Interviewer: The target is the UPF0342 protein RBAM_010030 from Bacillus velezensis: MAVHFYDAAYDLEKALRNSDEYSRLRGLYDQVNADESAKRMFDNFRNVQLQLQQKQMSGEEITQEEVEQAQKTVALVQQHELISQLMEAEQRMSMLIGELNKIIMKPLEELYGSQQ

The starting antibody Fv has a heavy chain (HC) and a light chain (LC), each numbered sequentially: VH: QVQLVESGGGVVRPGRSLRLSCAASGFPFVLYIMNWVRQAPGKGLEWVAYIRPFGGQKYYRDSVKGRFTISRDDSKNTLYLQMNSLRTEDTAVYYCARDLLYGPRPWDRGNNLGVWGLGTTVTVSS VL: DIVMTQSPLSLSVTPGEPASISCRSSQSLLHLNGKSYLDWYLQKPGHSPQLLIYLVSNRLSGVPDRFSGSGSGTEYTLKISRVEAEDVGVYYCMQSLLDQPTFGQGTKLEIK

The predicted pose of the binder on its target:
């Protein structure tokens, strides 16, 4: 019996949307964005991450002032119960996506890996 | 300036334990994925373990799982490797390596070992 | 685990001539996000490893443009267009697609 490739892909999307991991992530994301103080704190944290990521990729030196600012920002978000739970949920989602990628790539792994 | 300094290596008999430390400076350590990589004398590089920030997941190569524990103390900017039940095949120089900054999109993945320490030598022999 | 196989394991090159190092993975390194998770490292004699190229073809800042990376799927190549004395050392490919990164065995580059 042939598998309808796109039907299976939409079933996977539906399963992800209905998963506990997605439901928790969505709920925490909505709660953070609904709390103006939490949203401002989280957005600032994301901006610090983006700036440092750009410097890492370009090879630019991170200044001591930037290190201190990042440490202060991280301390604030880690002490914030809602934001810290959101970050935990984000890590769990990242792991789930990685596991799904392994499953999807398995047939190609078996085909090409056995030729080694 | 970014710096990683390993310590805690030594000569021990099989079955004993060692704890390696890596002191980090010049970057916001708390935001970075951190790795241990080892190199046996005259051999190639072998990844050992990494740890994500924010109480994140720890990953180990299969041959050290259950014997080694990676940990971090963000208040001290220090990475640790607790090595129990050491075997002669664990003999190597152990490097601390800074990985990617934990990104704003958690599904962005990969390892990018852009900064390395000088290493600390572990010798396990009878 | 993904096995990374390098060839050749040793390479002796006349200064000014090109060098090419191959790296083969036991499975595709392509992620759903469209990126391939293959990096290249150089360990010069007596030194710690250093990152040269990330995500197949991106040179790290400060790496000379004579180094280039290419490849897709399970096959990747590092090329040095004109080898210089400072390029001696051991070159490693590394995959970081899965939660256990793995290195190739290394390719020792020497000057004739």
């Amino acid at each position: 019996m042939a598998v309808h490739f796109y039907d299976a892909a939409y079933d996977l999307e539906k399963a992800l949307r209905n998963s506990d991991e997605y439901s928790r992530l969505r709920g925490l994301y909505d709660q953070v964005n609904a709390d103006e103080s939490a949203k401002r704190m989280f957005d600032n944290f994301r901006n610090v991450q983006l700036q440092l990521q750009q410097k890492q990729m370009s090879g630019e030196e991170i200044t001591q002032e930037e290190v201190e600012q990042a440490q202060k920002t991280v301390a604030l978000v880690q002490q914030h119960e809602l934001i810290s739970q959101l970050m935990e949920a984000e890590q769990r989602m990242s792991m789930l996506i990685g596991e799904l990628n392994k499953i999807i790539m398995k047939p190609l792994e078996e085909l090409y890996g056995s030729q080694q | 300036q970014v710096q990683l300094v390993e310590s805690g290596g030594g000569v021990v008999r099989p079955g004993r334990s060692l704890r390696l430390s890596c002191a980090a400076s010049g970057f916001p350590f708390v935001l970075y994925i951190m790795n241990w990589v080892r190199q046996a004398p005259g051999k190639g590089l072998e990844w050992v373990a990494y740890i994500r920030p924010f109480g994140g997941q720890k990953y180990y190569r299969d041959s050290v799982k259950g014997r080694f524990t990676i940990s971090r103390d963000d208040s001290k900017n220090t990475l640790y490797l607790q090595m129990n039940s050491l075997r002669t095949e664990d003999t190597a120089v152990y490097y601390c390596a800074r990985d990617l900054l934990y990104g704003p999109r958690p599904w962005d993945r990969g390892n990018n070992l852009g900064v390395w320490g000088l290493g600390t030598t572990v010798t396990v022999s009878s | 685990d993904i096995v990374m196989t390098q060839s050749p394991l040793s390479l002796s090159v006349t200064p000014g001539e090109p060098a090419s190092i191959s790296c083969r993975s036991s499975q595709s390194l392509l992620h759903l996000n469209g990126k391939s998770y293959l990096d290249w490292y150089l360990q010069k004699p007596g030194h710690s490893p250093q990152l040269l190229i990330y995500l197949v073809s991106n040179r790290l800042s400060g790496v000379p443009d004579r180094f280039s990376g290419s490849g897709s799927g399970t096959e990747y190549t590092l090329k040095i267009s004109r080898v210089e004395a400072e390029d001696v050392g051991v070159y490693y490919c590394m995959q970081s697609l899965l939660d256990q990164p793995t290195f190739g065995q290394g390719t020792k580059l020497e000057i004739k």

Designer: Every structure and every effect on binding here is computed rather than measured.

Interviewer: What do HC Y102R and HC N112T do?

Designer: Predicted affinity increases, making this variant the current lead. HC 102 loses its backbone hydrogen bond to target Q49 and only grazes Q53, while HC 112 gives up a faint contact with target Q56. Elsewhere, HC L100 settles against target Q56 and LC H31 against target N101, so the benefit may be indirect.

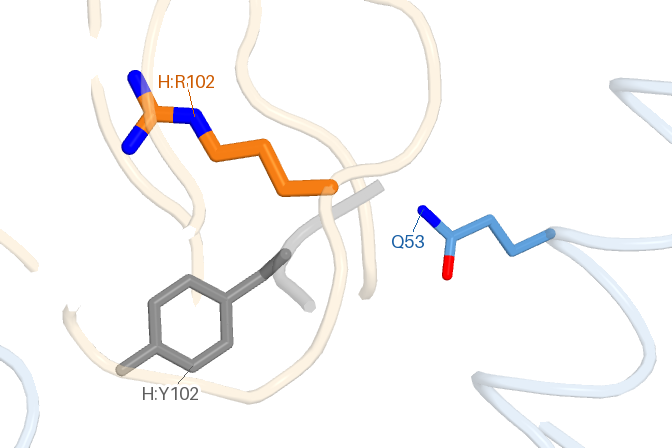
HC Y102R beside target Q53, with the old side chain gray, the new one orange and the target's residue blue. Throughout, dashed lines are the polar contacts of just the one model drawn; only those that persist from model to model count as bonds in the text.

Interviewer: What about adding LC Q27R, Y54W and L97T?

Designer: Computed binding is about unchanged, so they are dropped. LC R27 turns packing against target E109 into a salt bridge, LC W54 meets target M57 more fully, and LC T97 loses a light touch on target N101. Lost HC packing against target V67 and V74 may offset the gains.

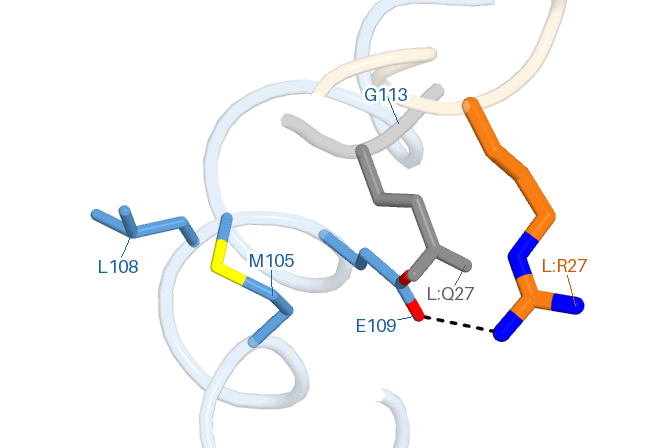
LC Q27R with target M105, L108, E109 and G113.

Interviewer: And HC G55L and L100M with LC H31F?

Designer: The calculation favors this variant, which becomes the current lead. LC F31 keeps histidine's contact with target N101 and adds I97, a good partner for a nonpolar ring. HC L55 reaches target E88 and Q91, where glycine had no steady contact, and HC M100 stays against target Q56. No mutation can take the credit alone.

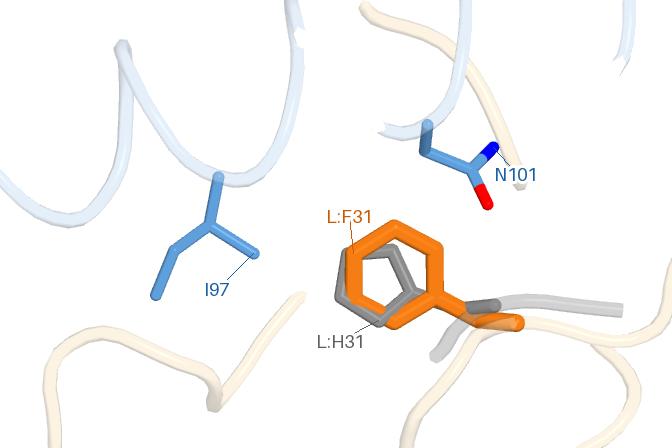
LC H31F with target I97 and N101.

Interviewer: How do HC V30Y, R52L and L55Y fare?

Designer: They are predicted to weaken binding. HC Y30 keeps target V74 and hydrogen-bonds to the Q71 backbone. HC Y55 trades target Q91 for M87 and bonds to the S84 and E88 backbones, while HC 52 still skims target Q91. HC P106 loses packing against target S94, but the contacts don't clearly explain the decline.

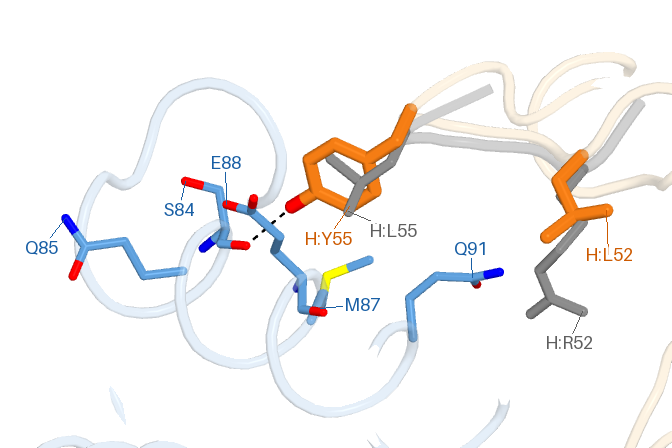
HC L55Y and R52L with target S84, M87, E88 and Q91.

Interviewer: What happens with HC L55I and L101N?

Designer: Computed binding goes down. HC I55 keeps leucine's contacts, which points suspicion at HC 101. Leucine there lies against target L52 and Q53, its backbone hydrogen-bonded to Q56. Asparagine bonds to target Q49 and Q53 instead, probably a poor exchange for nonpolar packing.

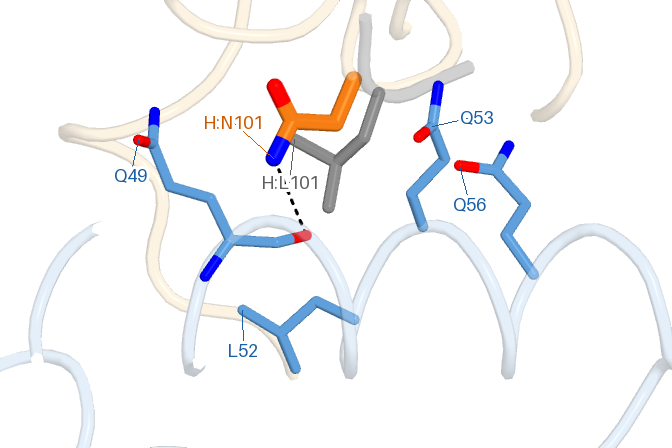
HC L101N with target Q49, L52, Q53 and Q56.

Interviewer: Suppose HC F54N and P104S join LC Q27R?

Designer: Predicted affinity holds about level. HC N54 retains target M87 and hydrogen-bonds to Q78, but loses the ring's contacts with F45 and V74. HC S104 swaps packing for a hydrogen bond to target R46, and LC R27 pairs with target E109. Polar gains may balance the lost packing.

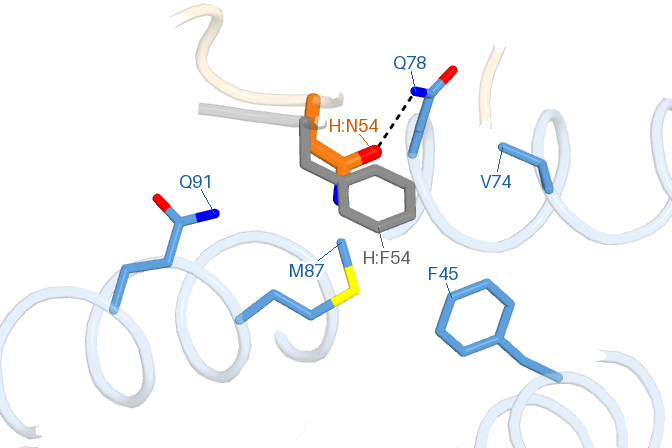
HC F54N with target F45, V74, Q78 and M87.

Interviewer: What of HC L55G and R109Y with LC L97V?

Designer: The calculation has no real preference. HC Y109 goes beyond arginine's glancing contacts, bonding to the target S94 backbone and resting against I97. However, HC G55 gives up target E88 and Q91, and LC V97 no longer brushes target N101.

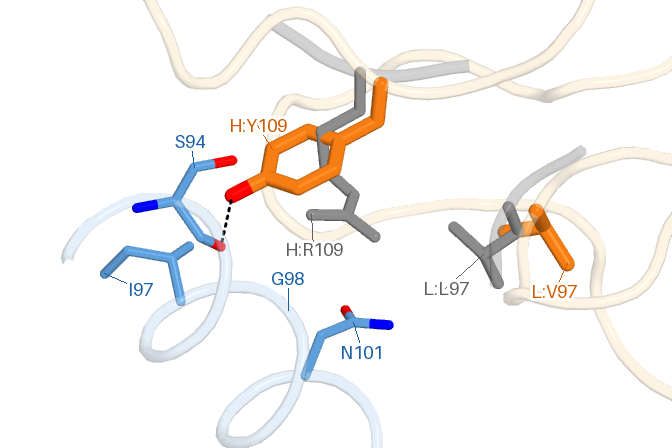
HC R109Y and LC L97V with target S94, I97, G98 and N101.

Interviewer: And HC Q57N with P104T?

Designer: Computed binding hardly moves. HC N57 keeps the hydrogen bond to target Q91 and adds packing against M95. Perhaps cancelling that, HC T104 leaves target R46, and HC F54 loses target F45, V74 and Q78.

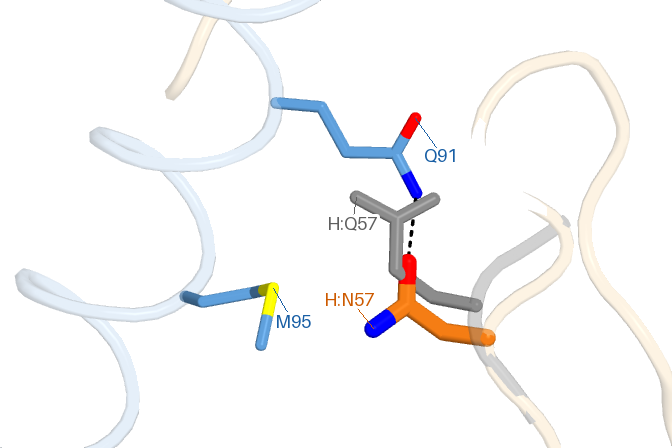
HC Q57N with target Q91 and M95.

Interviewer: How about HC Q57K and P106Y?

Designer: They are predicted to leave the complex about as stable. HC Y106 preserves proline's contacts with target M93 and S94 and extends to I97. HC K57, though, forfeits the hydrogen bond to target Q91 and merely grazes M95.

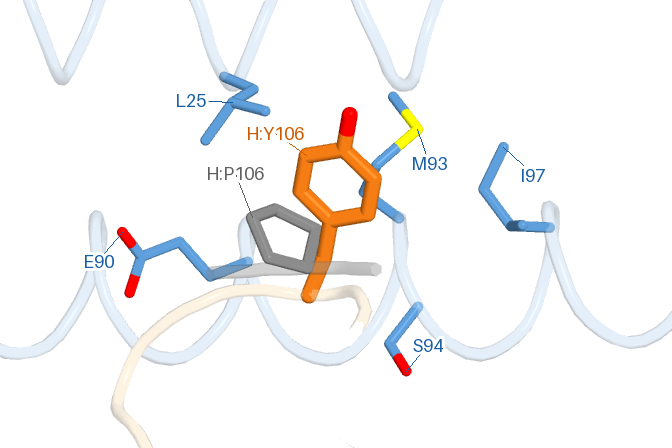
HC P106Y with target E90, M93, S94 and I97.

Interviewer: What do HC R52H and R102S change?

Designer: Predicted affinity stays much the same. HC H52 loses a marginal contact with target Q91, and HC S102 loses a backbone hydrogen bond to target Q53. The HC P53 and L55 backbones pick up bonds to target Q91, so neither arginine seems indispensable.

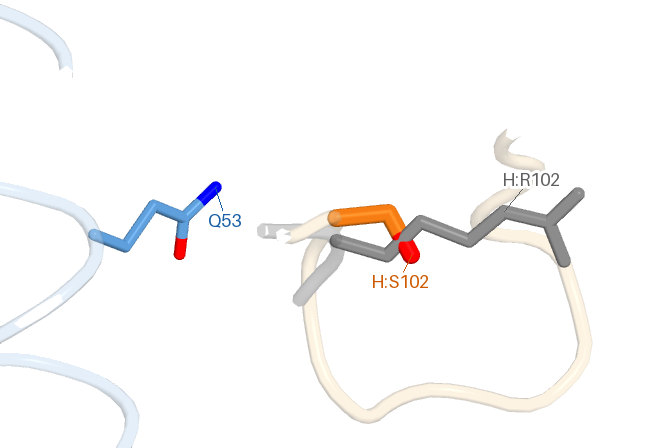
HC R102S with target Q53.

Interviewer: And HC P104D and P106Y with LC F31Q?

Designer: This variant is neither favored nor disfavored by the calculation. HC D104 loses target R46, despite their opposite charges. HC Y106 shifts its packing from target M93 and S94 to E90, which it also hydrogen-bonds. LC Q31 replaces the ring's packing with a hydrogen bond to target N101, possibly a fair substitute.

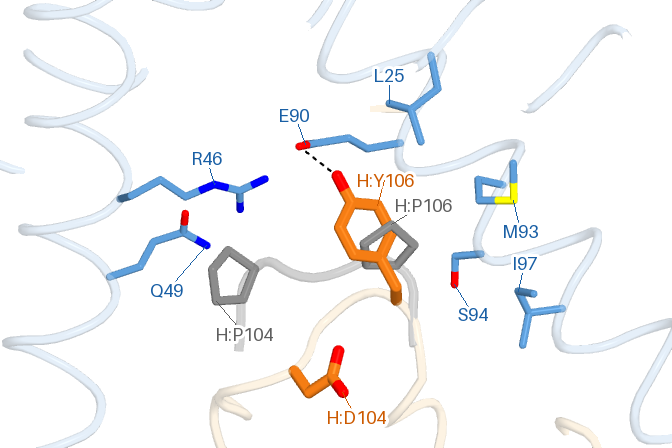
HC P106Y and P104D with target R46, E90, M93 and S94.

Interviewer: What comes of HC G26Q and L55Y with LC F31N?

Designer: Little changes in computed binding. HC 26 still only skirts target I62 and V67, and now Q64. HC Y55 exchanges target Q91 for M87 and a bond to the S84 backbone. LC N31 loses target I97 but both packs against and hydrogen-bonds to N101, again suggesting that an amide can serve there.

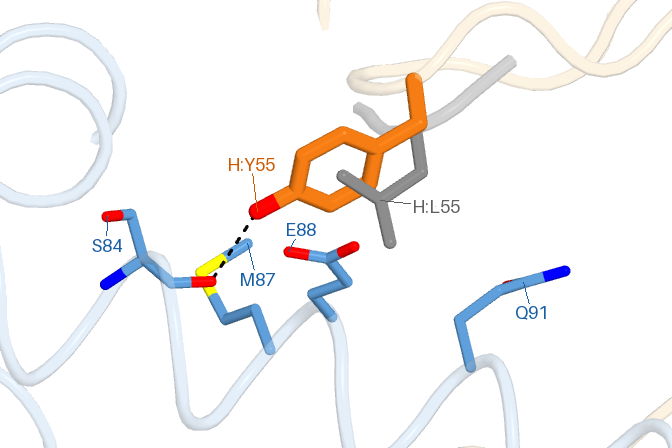
HC L55Y with target S84, M87, E88 and Q91.

Interviewer: How do HC L55K, M100N and P106Y compare?

Designer: They are predicted to destabilize the complex. HC K55 leaves target Q91 but forms a salt bridge with E88, and HC Y106 moves from target M93 and S94 to F42, R46 and E90. Target Q56 loses both the packing from HC 100 and the backbone bond from HC L101. That may be the cost, even though HC Y32 now engages it.

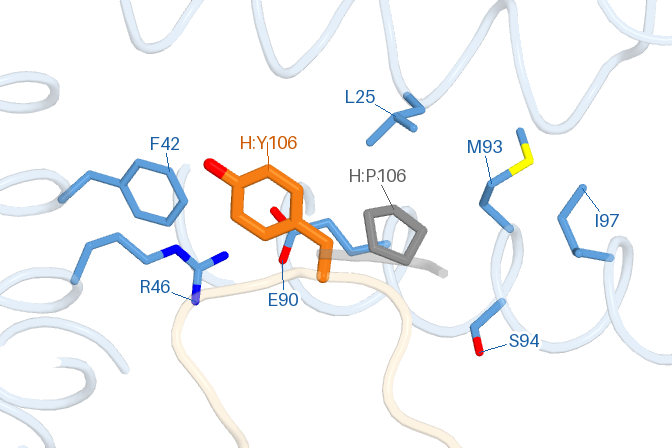
HC P106Y with target F42, R46, E90, M93 and S94.

Interviewer: What about HC R52N, L55G and Q57N?

Designer: Computed binding goes up slightly, and this becomes the current lead. HC 52 still brushes target Q91, HC G55 sheds the packing against target E88 and Q91, and HC N57 trades a hydrogen bond for faint contacts with target Q91 and M95. These contacts don't explain the gain.

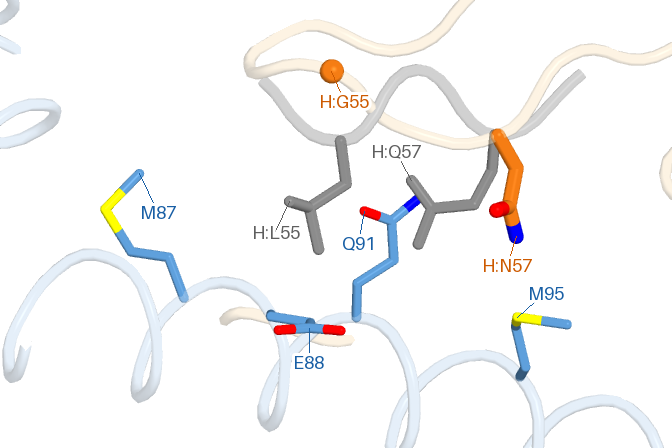
HC L55G and Q57N with target M87, E88, Q91 and M95.

Interviewer: And HC R109P with LC F31H and L32F?

Designer: Predicted affinity decreases. HC P109 cannot supply arginine's hydrogen bond to the target S94 backbone. LC H31 only grazes target N101, whereas phenylalanine covers I97, G98 and N101. LC F32 gains target I104 but loses its backbone bond to N101. Together they probably loosen the hold on this helical stretch.

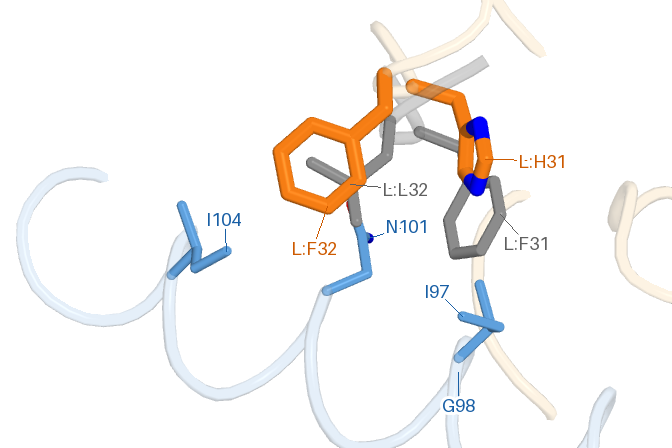
LC L32F and F31H with target I97, G98, N101 and I104.

Interviewer: What happens with HC L101F and G103N plus LC L98F?

Designer: The calculation disfavors them. HC F101 lies against target Q53 and M57, abandoning L52 and the backbone bond to Q56, and HC M100 also loses target Q56. LC F98 loses leucine's contact with target K102, while HC 103 still skims target Q53. The rings may fit poorly where the leucines sat.

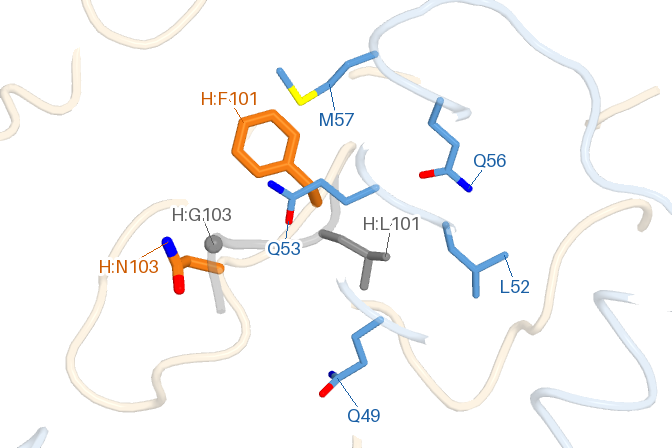
HC L101F and G103N with target Q49, L52, Q53, Q56 and M57.

Interviewer: Which design comes out best overall?

Designer: The current lead, carrying HC R52N, Q57N, L100M, Y102R and N112T with LC H31F: VH: QVQLVESGGGVVRPGRSLRLSCAASGFPFVLYIMNWVRQAPGKGLEWVAYINPFGGNKYYRDSVKGRFTISRDDSKNTLYLQMNSLRTEDTAVYYCARDMLRGPRPWDRGNTLGVWGLGTTVTVSS VL: DIVMTQSPLSLSVTPGEPASISCRSSQSLLFLNGKSYLDWYLQKPGHSPQLLIYLVSNRLSGVPDRFSGSGSGTEYTLKISRVEAEDVGVYYCMQSLLDQPTFGQGTKLEIK

Its predicted binding is far stronger than the starting design's, with moderate confidence in the modelled interface.

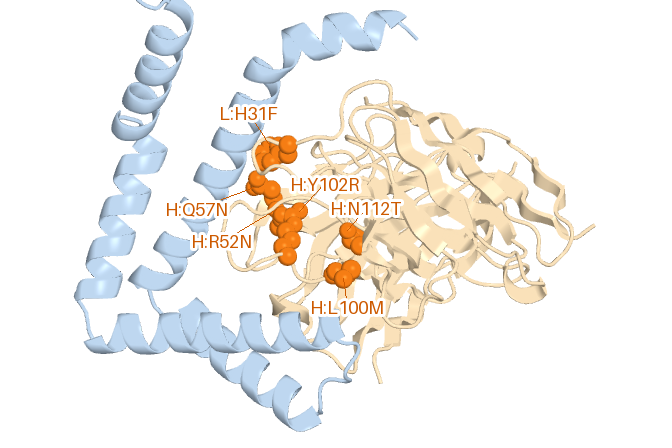
The final complex, with the target pale blue, the binder pale orange and side chains that differ from the start as orange spheres.

Interviewer: So what does this target want from a binder?

Designer: The predictions favor flexible nonpolar side chains around target L52 and Q56, supplied by HC M100 and L101, with the latter's backbone hydrogen bond intact. HC P28, V30, L31 and F54 cover a largely hydrophobic surface including target F45, V67, A70, V74 and M87.

Further along, they favor LC F31 over target I97, G98 and N101, though amides are tolerated in combination. Hydrogen bonds link the LC L32 backbone to target N101 and HC R109 to the target S94 backbone. HC P106, LC L98 and LC Q27 rest against target E90, K102 and E109, respectively, while HC 55 appears to need no side chain.

The predictions argue against asparagine at HC 100 or 101, phenylalanine at HC 101, and HC P109 combined with LC H31 and F32, although all these judgments rest on grouped mutations. Variants with extra salt bridges bring no computed gain, so preserving the packing and backbone hydrogen bonds looks more useful.